Scientist: The target is small ribosomal subunit protein bS6 from Bacteroidota: MLNNYETVIIFSPLLSEEDIKKGIAKYTKLVADSGAVIVEERTWGLRQMSYSIKGKSNGIYYILEYAATAPLVQKIEIEYKRDENILRFLTVKLDKFGIDYNDRRRRGLVGKDKKKEVKQEDSLIPAAGEKVA

The starting nanobody, numbered sequentially along its chain, is: EVQLVESGGGVVQPGGSLRLSCAASGFPFALNFMYWYRQAAGIERELIARIDIFGEAYYVDSVKGRFTISRDNSENTMYLQMNSLRAEDTGLYYCAKNEDPSFSDGPPKIWGQGTLVTVSS

Backbone model:
């Protein structure tokens, strides 16, 4: 049974741009070749974020949304743990609200009330000629 | 539907404490940076604290050492513990997030309605 997951991987900020690209490609390919279905991949960017936070280094963030079995996720996370270039990672199983939210974000609909989804291009404000109006 | 609902505001004397809560729903809370902003009368909203997905916090200088942001991912809730409150802390306190569920440092796009904190002597 496939479940939807979202994984954040934080790469070492000491990596070159080339090594970041190689790392992303490695794990994107690993996930796809393992029978998972990639829904979306994103990079935060290749630049470091600067935080005024206690004891925390910045890193290069990579985000992957995918459908996979739980055992497959466990196997993939073993590879993250073995990779010295990965500082941290976090995987969350998405419920239907998380899946819907990500879909709305991709469509540019986040921040809008979704209680009304009807697209009424012609009838939002009834023209006077509408039989109901 | 994304919802951010703040609570815990009230009236308190200088030197007092309050704990604010932000109940979140409709998005993958654990994978989002979360923010507290405040707005005094006649002033633009200002960032006061943010917390990343691992629980690491950032504070502006005016609240550092007095305020503590935290999160409970099992309850989809963020907190702001406010100690040693001062009159200048009076304002409407907002919970906020960006539309990207992960790690944007950009201005937040999604806001709660706010909870009022009044510090009066």
């Amino acid at each position: 049974m496939l479940n939807n997951y979202e994984t954040v991987i934080i790469f070492s900020p000491l990596l070159s741009e080339e090594d970041i690209k190689k790392g992303i490609a490695k794990y994107t390919k690993l996930v796809a070749d393992s029978g998972a279905v990639i829904v979306e991949e994103r990079t935060w960017g290749l630049r470091q974020m600067s935080y005024s936070i206690k004891g925390k280094s910045n890193g290069i963030y990579y985000i992957l949304e995918y459908a996979a079995t739980a055992p497959l996720v466990q196997k993939i996370e073993i590879e993250y743990k073995r990779d010295e270039n990965i500082l941290r990672f976090l995987t969350v199983k998405l419920d239907k609200f998380g899946i819907d939210y990500n879909d709305r974000r991709r469509r540019g609909l986040v921040g809008k009330d979704k209680k009304k989804e009807v697209k009424q291009e012609d009838s939002l404000i009834p023209a006077a000629g509408e039989k109901v109006a | 539907e994304v919802q951010l609902v703040e609570s815990g505001g009230g009236v308190v004397q200088p030197g007092g404490s309050l704990r604010l809560s932000c109940a979140a729903s409709g998005f993958p809370f654990a994978l989002n940076f979360m923010y507290w902003y405040r707005q005094a009368a006649g002033i633009e909203r200002e960032l006061i604290a943010r917390i990343d997905i691992f629980g690491e916090a950032y504070y502006v200088d005016s609240v550092k050492g007095r305020f503590t942001i935290s999160r409970d991912n099992s309850e989809n809730t963020m907190y702001l513990q406010m100690n040693s409150l001062r009159a200048e802390d009076t304002g409407l306190y907002y919970c906020a997030k960006n539309e990207d569920p992960s790690f944007s440092d950009g201005p937040p796009k999604i806001w709660g309605q706010g909870t009022l904190v009044t510090v009066s002597s």

Colleague: All structures and binding changes here are computed, and none is confirmed by measurement.

Scientist: What does D52L/P101Y do to binding?

Colleague: It strengthens predicted binding, and this candidate becomes the current lead. In the binder's CDR3, P101 only grazes target R42 and R105, whereas tyrosine hydrogen-bonds to target E6 and rests against V8 and I63. Position 52 makes no lasting contact either way. The pose shifts, and binder I53 leaves target L90. Neither mutation can take sole credit.

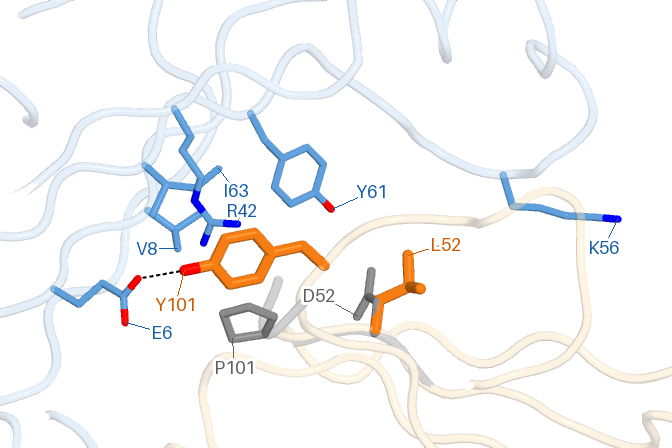
D52L/P101Y near target E6, V8 and I63, with old side chains gray, new ones orange and target residues blue. Each close-up shows one of several predicted models, with close polar atoms joined by dashes; the text counts only contacts that most of the models share.

Scientist: Would F33W/Y101W compromise the binder's hold?

Colleague: Unlikely; the predicted hold stays about the same, so the lead stands. Binder position 101 trades target E6 and V8 for W44 and Y61, keeping I63, while position 33 in CDR1 loosens against Y61. Gains and losses may cancel.

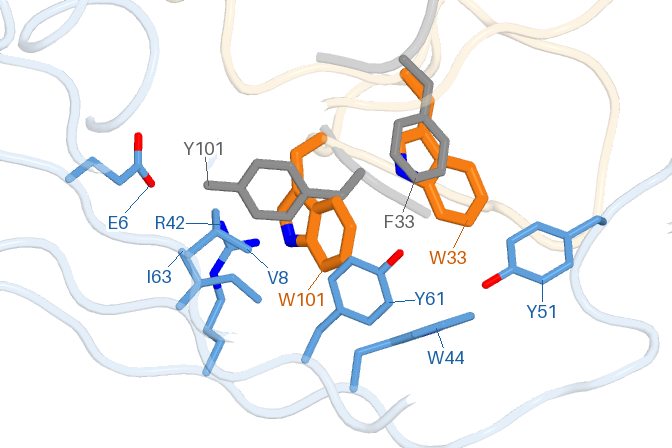
F33W/Y101W near target W44, Y61 and I63.

Scientist: Does A30V/F54G leave binding unchanged?

Colleague: No, predicted binding falls sharply. Binder A30 only brushes target L90 and V92, but F54 in CDR2 nestles against I10, R88, F89 and L90. Losing that ring is a plausible cause, though the mutations come together and yield no reliable pose.

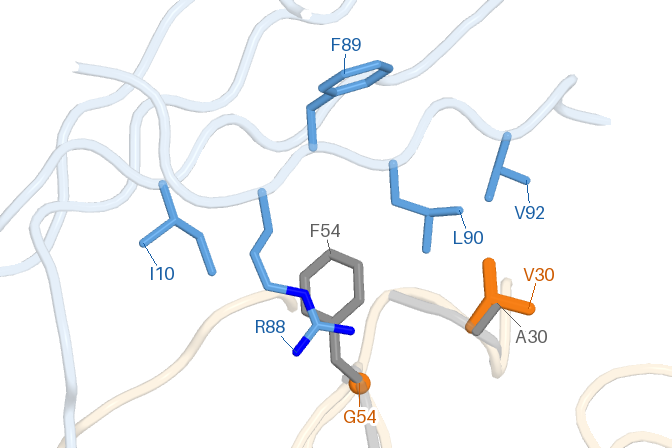
A30V/F54G overlaid on the earlier pose, beside target I10, F89, L90 and V92.

Scientist: Weaker or stronger: the binder with G26A/F54E?

Colleague: Much weaker, by prediction, and it cannot be placed with confidence. Binder G26 lightly touches target F97 and Y101. Glutamate probably suits the largely hydrophobic patch under binder F54 poorly, but G26A may contribute.

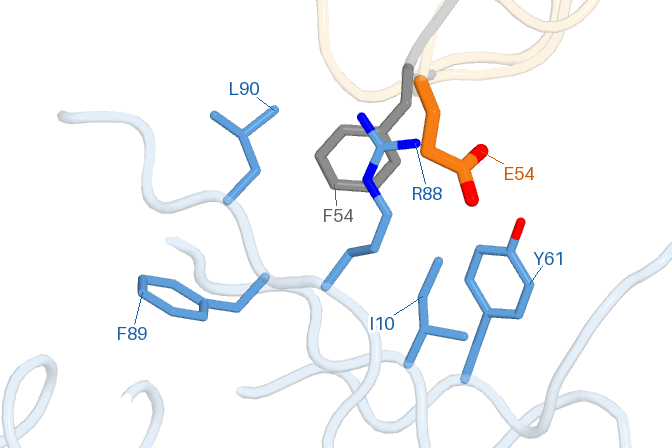
F54E overlaid on the earlier pose, beside target I10, R88, F89 and L90.

Scientist: Does the nanobody bind better with F27E?

Colleague: No, it is predicted to bind far worse, with no dependable pose. Binder F27 in CDR1 lies against target Y101, and a charged carboxylate is presumably a poor substitute for that aromatic contact.

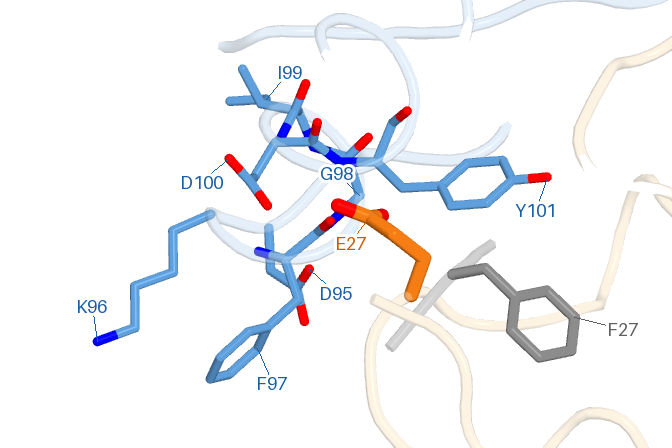
F27E overlaid on the earlier pose, near target F97, D100 and Y101.

Scientist: What does P28T do to binding?

Colleague: It improves predicted binding and is carried forward. The CDR1 proline contacts target L94, G98 and Y101; threonine contacts V92 and L94. The pose adjusts, and binder Y101 gains packing against target E6. Threonine may let the loop settle better.

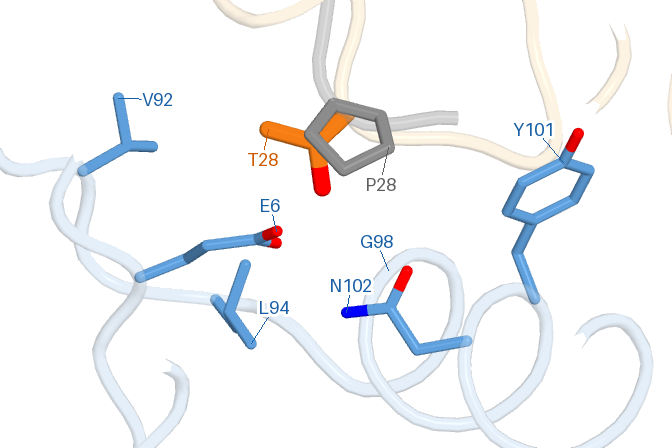
P28T near target V92, L94, G98 and Y101.

Scientist: Would Y59W loosen the binder's grip?

Colleague: Probably not; modelled binding holds steady, and the lead stays. Neither residue at this CDR2 position consistently reaches the target. Elsewhere, binder Y101 exchanges target E6 for W44.

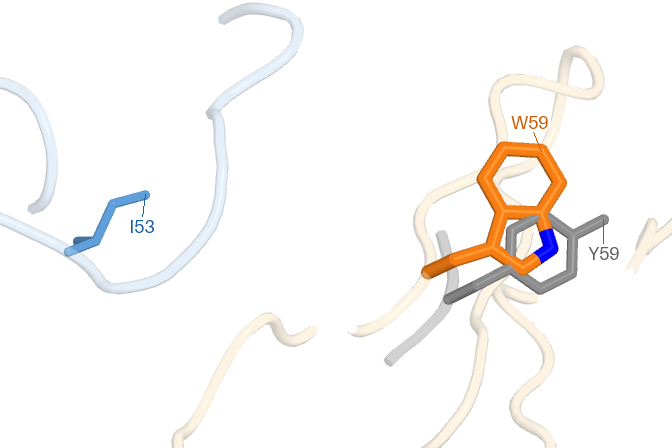
Y59W with target I53.

Scientist: Does L31K leave binding unchanged?

Colleague: No, computed binding drops steeply. Binder L31 in CDR1 fits against target E6, L90 and V92. Lysine adds a salt bridge to E6 and a hydrogen bond to target N102, but loses L90 in a different pose. The polar gains apparently cannot replace the hydrophobic fit.

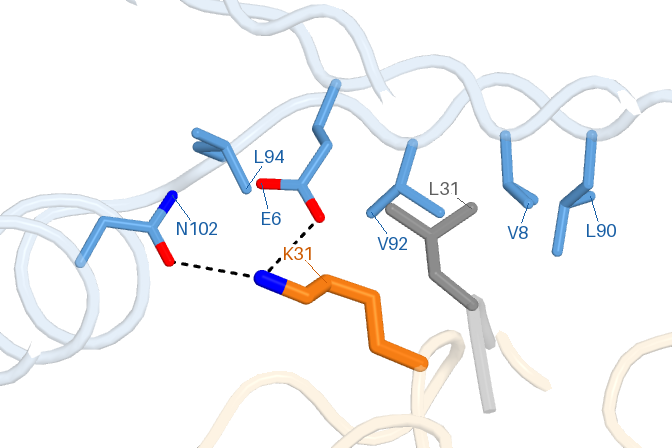
L31K near target E6, L90, V92 and N102.

Scientist: Weaker or stronger with F103Y?

Colleague: Neither, by prediction, so it is not kept. This CDR3 ring moves from target S57 and Y61 to Q48 and M49, seemingly an even exchange.

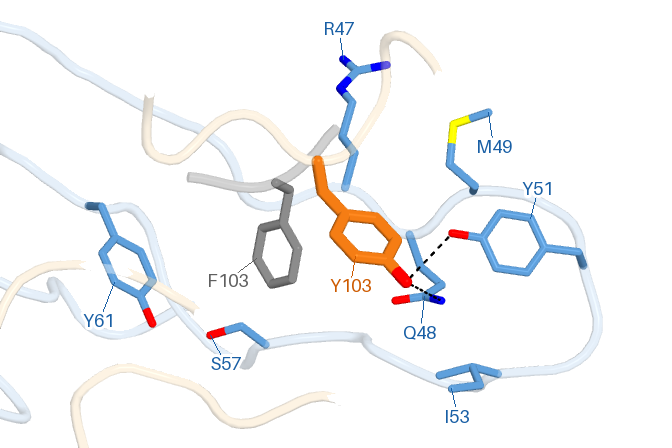
F103Y near target Q48, M49, S57 and Y61.

Scientist: Does the binder do better with Y59P/S102G?

Colleague: No, predicted binding is about the same, and the current lead remains. Position 59 still has no stable contact. Binder S102 leans on target W44, while glycine only skims target S52. A new hydrogen bond from binder R50 to the backbone of target Y51 may compensate.

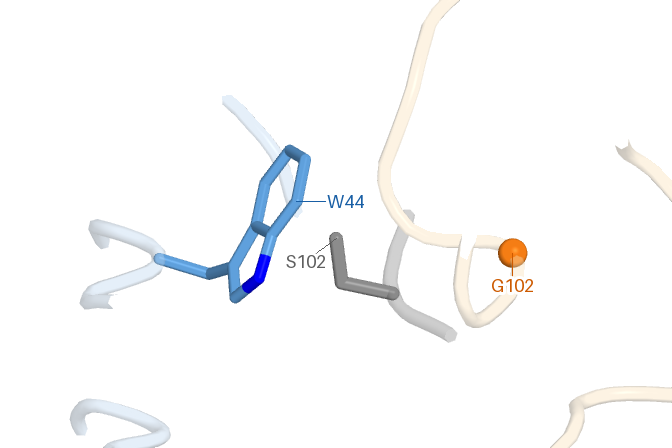
S102G beside target W44.

Scientist: What does F27V do to binding?

Colleague: It greatly weakens predicted binding. Valine still meets target Y101, but the pose shifts. Together with F27E, this suggests the position needs phenylalanine's size or flat ring, beyond simple hydrophobicity.

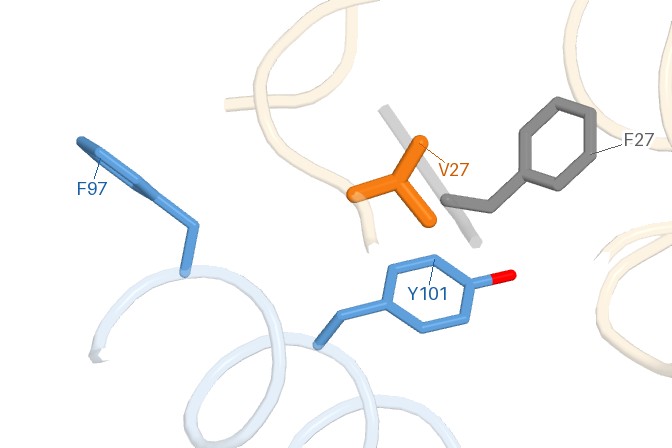
F27V beside target F97 and Y101.

Scientist: Would G26I compromise the hold?

Colleague: Yes, it is expected to weaken. Isoleucine presses against target F97, which glycine only grazes. In the shifted pose, binder I110 loses target V110, and binder R45 and L47 meet target K116 and L124, respectively. The lost contact and the neighbouring positive charges of R45 and K116 may outweigh the added packing.

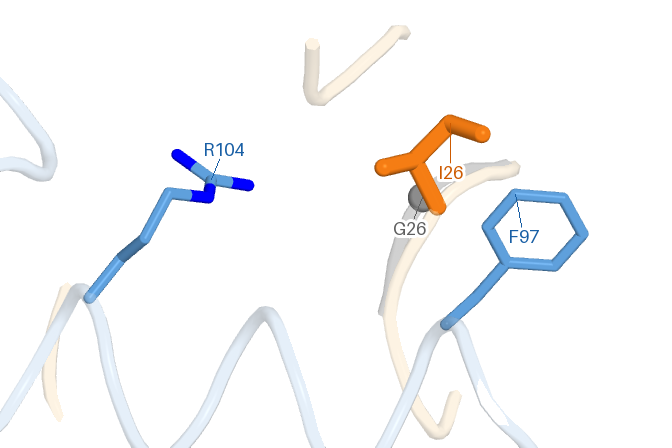
G26I near target F97 and R104, with the old binder overlaid on the new pose.

Scientist: Does Y101I in the binder leave binding unchanged?

Colleague: No, predicted binding goes up, making this candidate the current lead. The tyrosine rests on target E6; after a shift in pose, isoleucine sits among target V8, W44, Y61 and I63. Its compact, branched shape seems to suit that hydrophobic cluster.

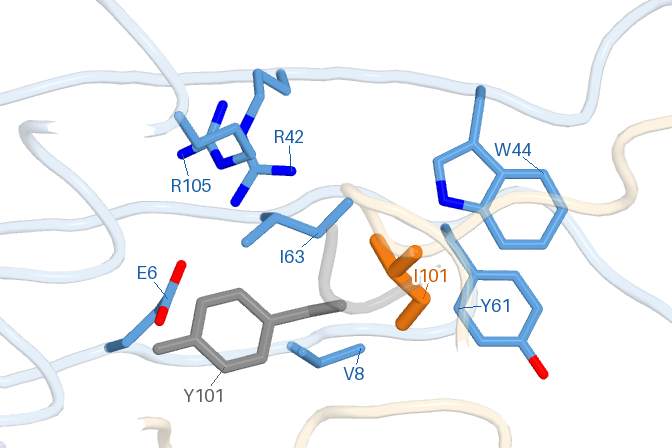
Y101I near target E6, V8, W44, Y61 and I63.

Scientist: Weaker or stronger with L31Q?

Colleague: Far weaker in the predictions. Glutamine keeps target V92, but replaces leucine's packing against E6 and L90 with hydrogen bonds to their backbone as the pose moves. Even an uncharged polar group appears unsuitable here.

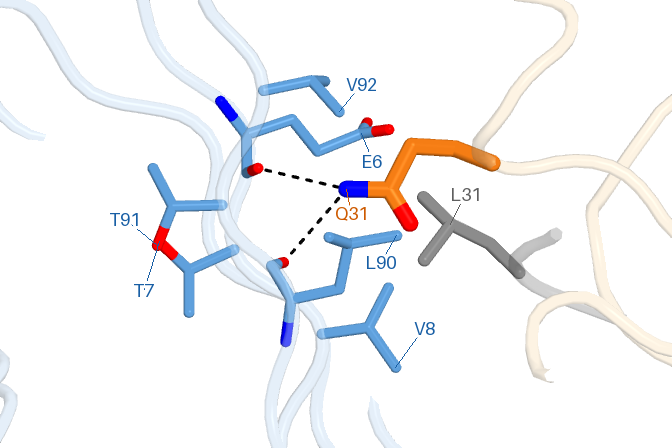
L31Q near target E6, L90 and V92.

Scientist: Does the nanobody bind better with S102E?

Colleague: No, modelled binding is about the same, so serine stays. Glutamate makes fuller contact with target W44, which serine now scarcely reaches, without evident benefit.

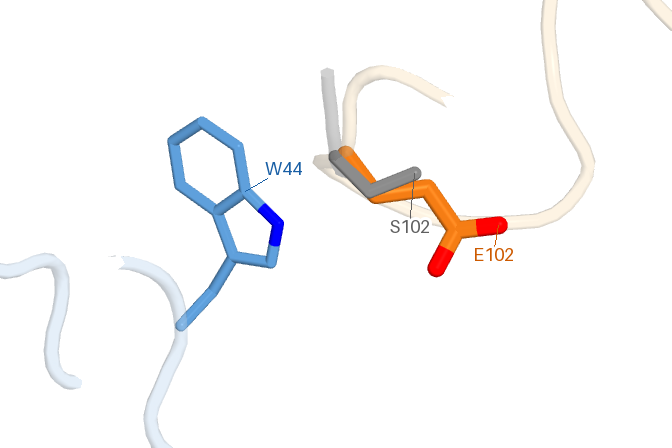
S102E beside target W44.

Scientist: What does L31K do in the current lead?

Colleague: It again weakens predicted binding severely. Lysine forms a salt bridge with target E6, but loses leucine's contacts with L90 and V92 and approaches the target's positive R42. Lost hydrophobic packing is the likely common thread at this position.

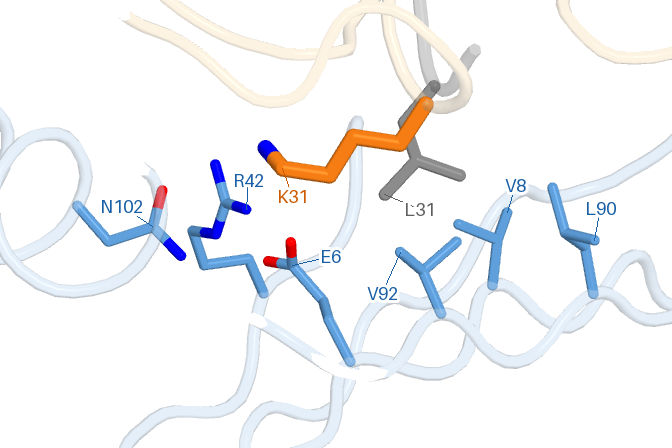
L31K near target E6, R42, L90 and V92.

Scientist: Which candidate is best overall?

Colleague: The one carrying P28T/D52L/P101I relative to the start. It is predicted to bind far better than the starting nanobody, with a confidently modelled interface: EVQLVESGGGVVQPGGSLRLSCAASGFTFALNFMYWYRQAAGIERELIARILIFGEAYYVDSVKGRFTISRDNSENTMYLQMNSLRAEDTGLYYCAKNEDISFSDGPPKIWGQGTLVTVSS

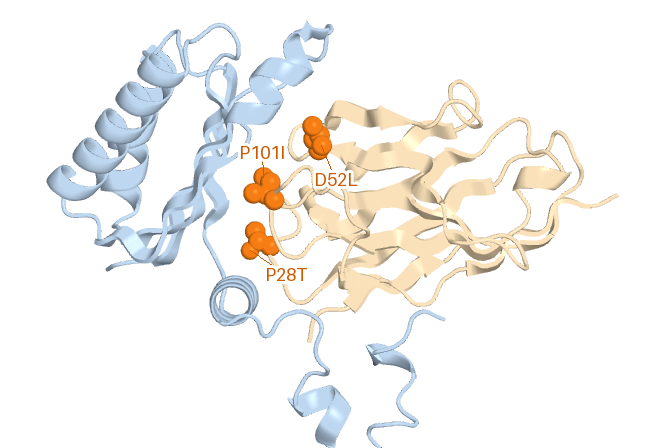
The final complex, with the target pale blue, the binder pale orange and the side chains changed by P28T/D52L/P101I as orange spheres.

Scientist: What does this target want from a binder?

Colleague: The predictions favor hydrophobic coverage of its strands: binder L31 on target L90 and V92, binder I101 among target V8, W44, Y61 and I63, and probably binder F54 on target I10 and R88 through L90. They also favor an aromatic ring at binder 27 against the target's helical Y101, and threonine over proline at binder 28, beside target V92 and L94.

Polar contacts accompany that core in the final model, though none is tested by mutation: binder D100 forms salt bridges with target R42 and R105, and binder K97 and E99 hydrogen-bond to target Y101. Binder positions 59, 102 and 103 tolerate the substitutions tried. The predictions argue against polar or charged residues at 31, a smaller or charged residue at 27, bulk at 26 and, on evidence from paired mutations only, removing the ring at 54.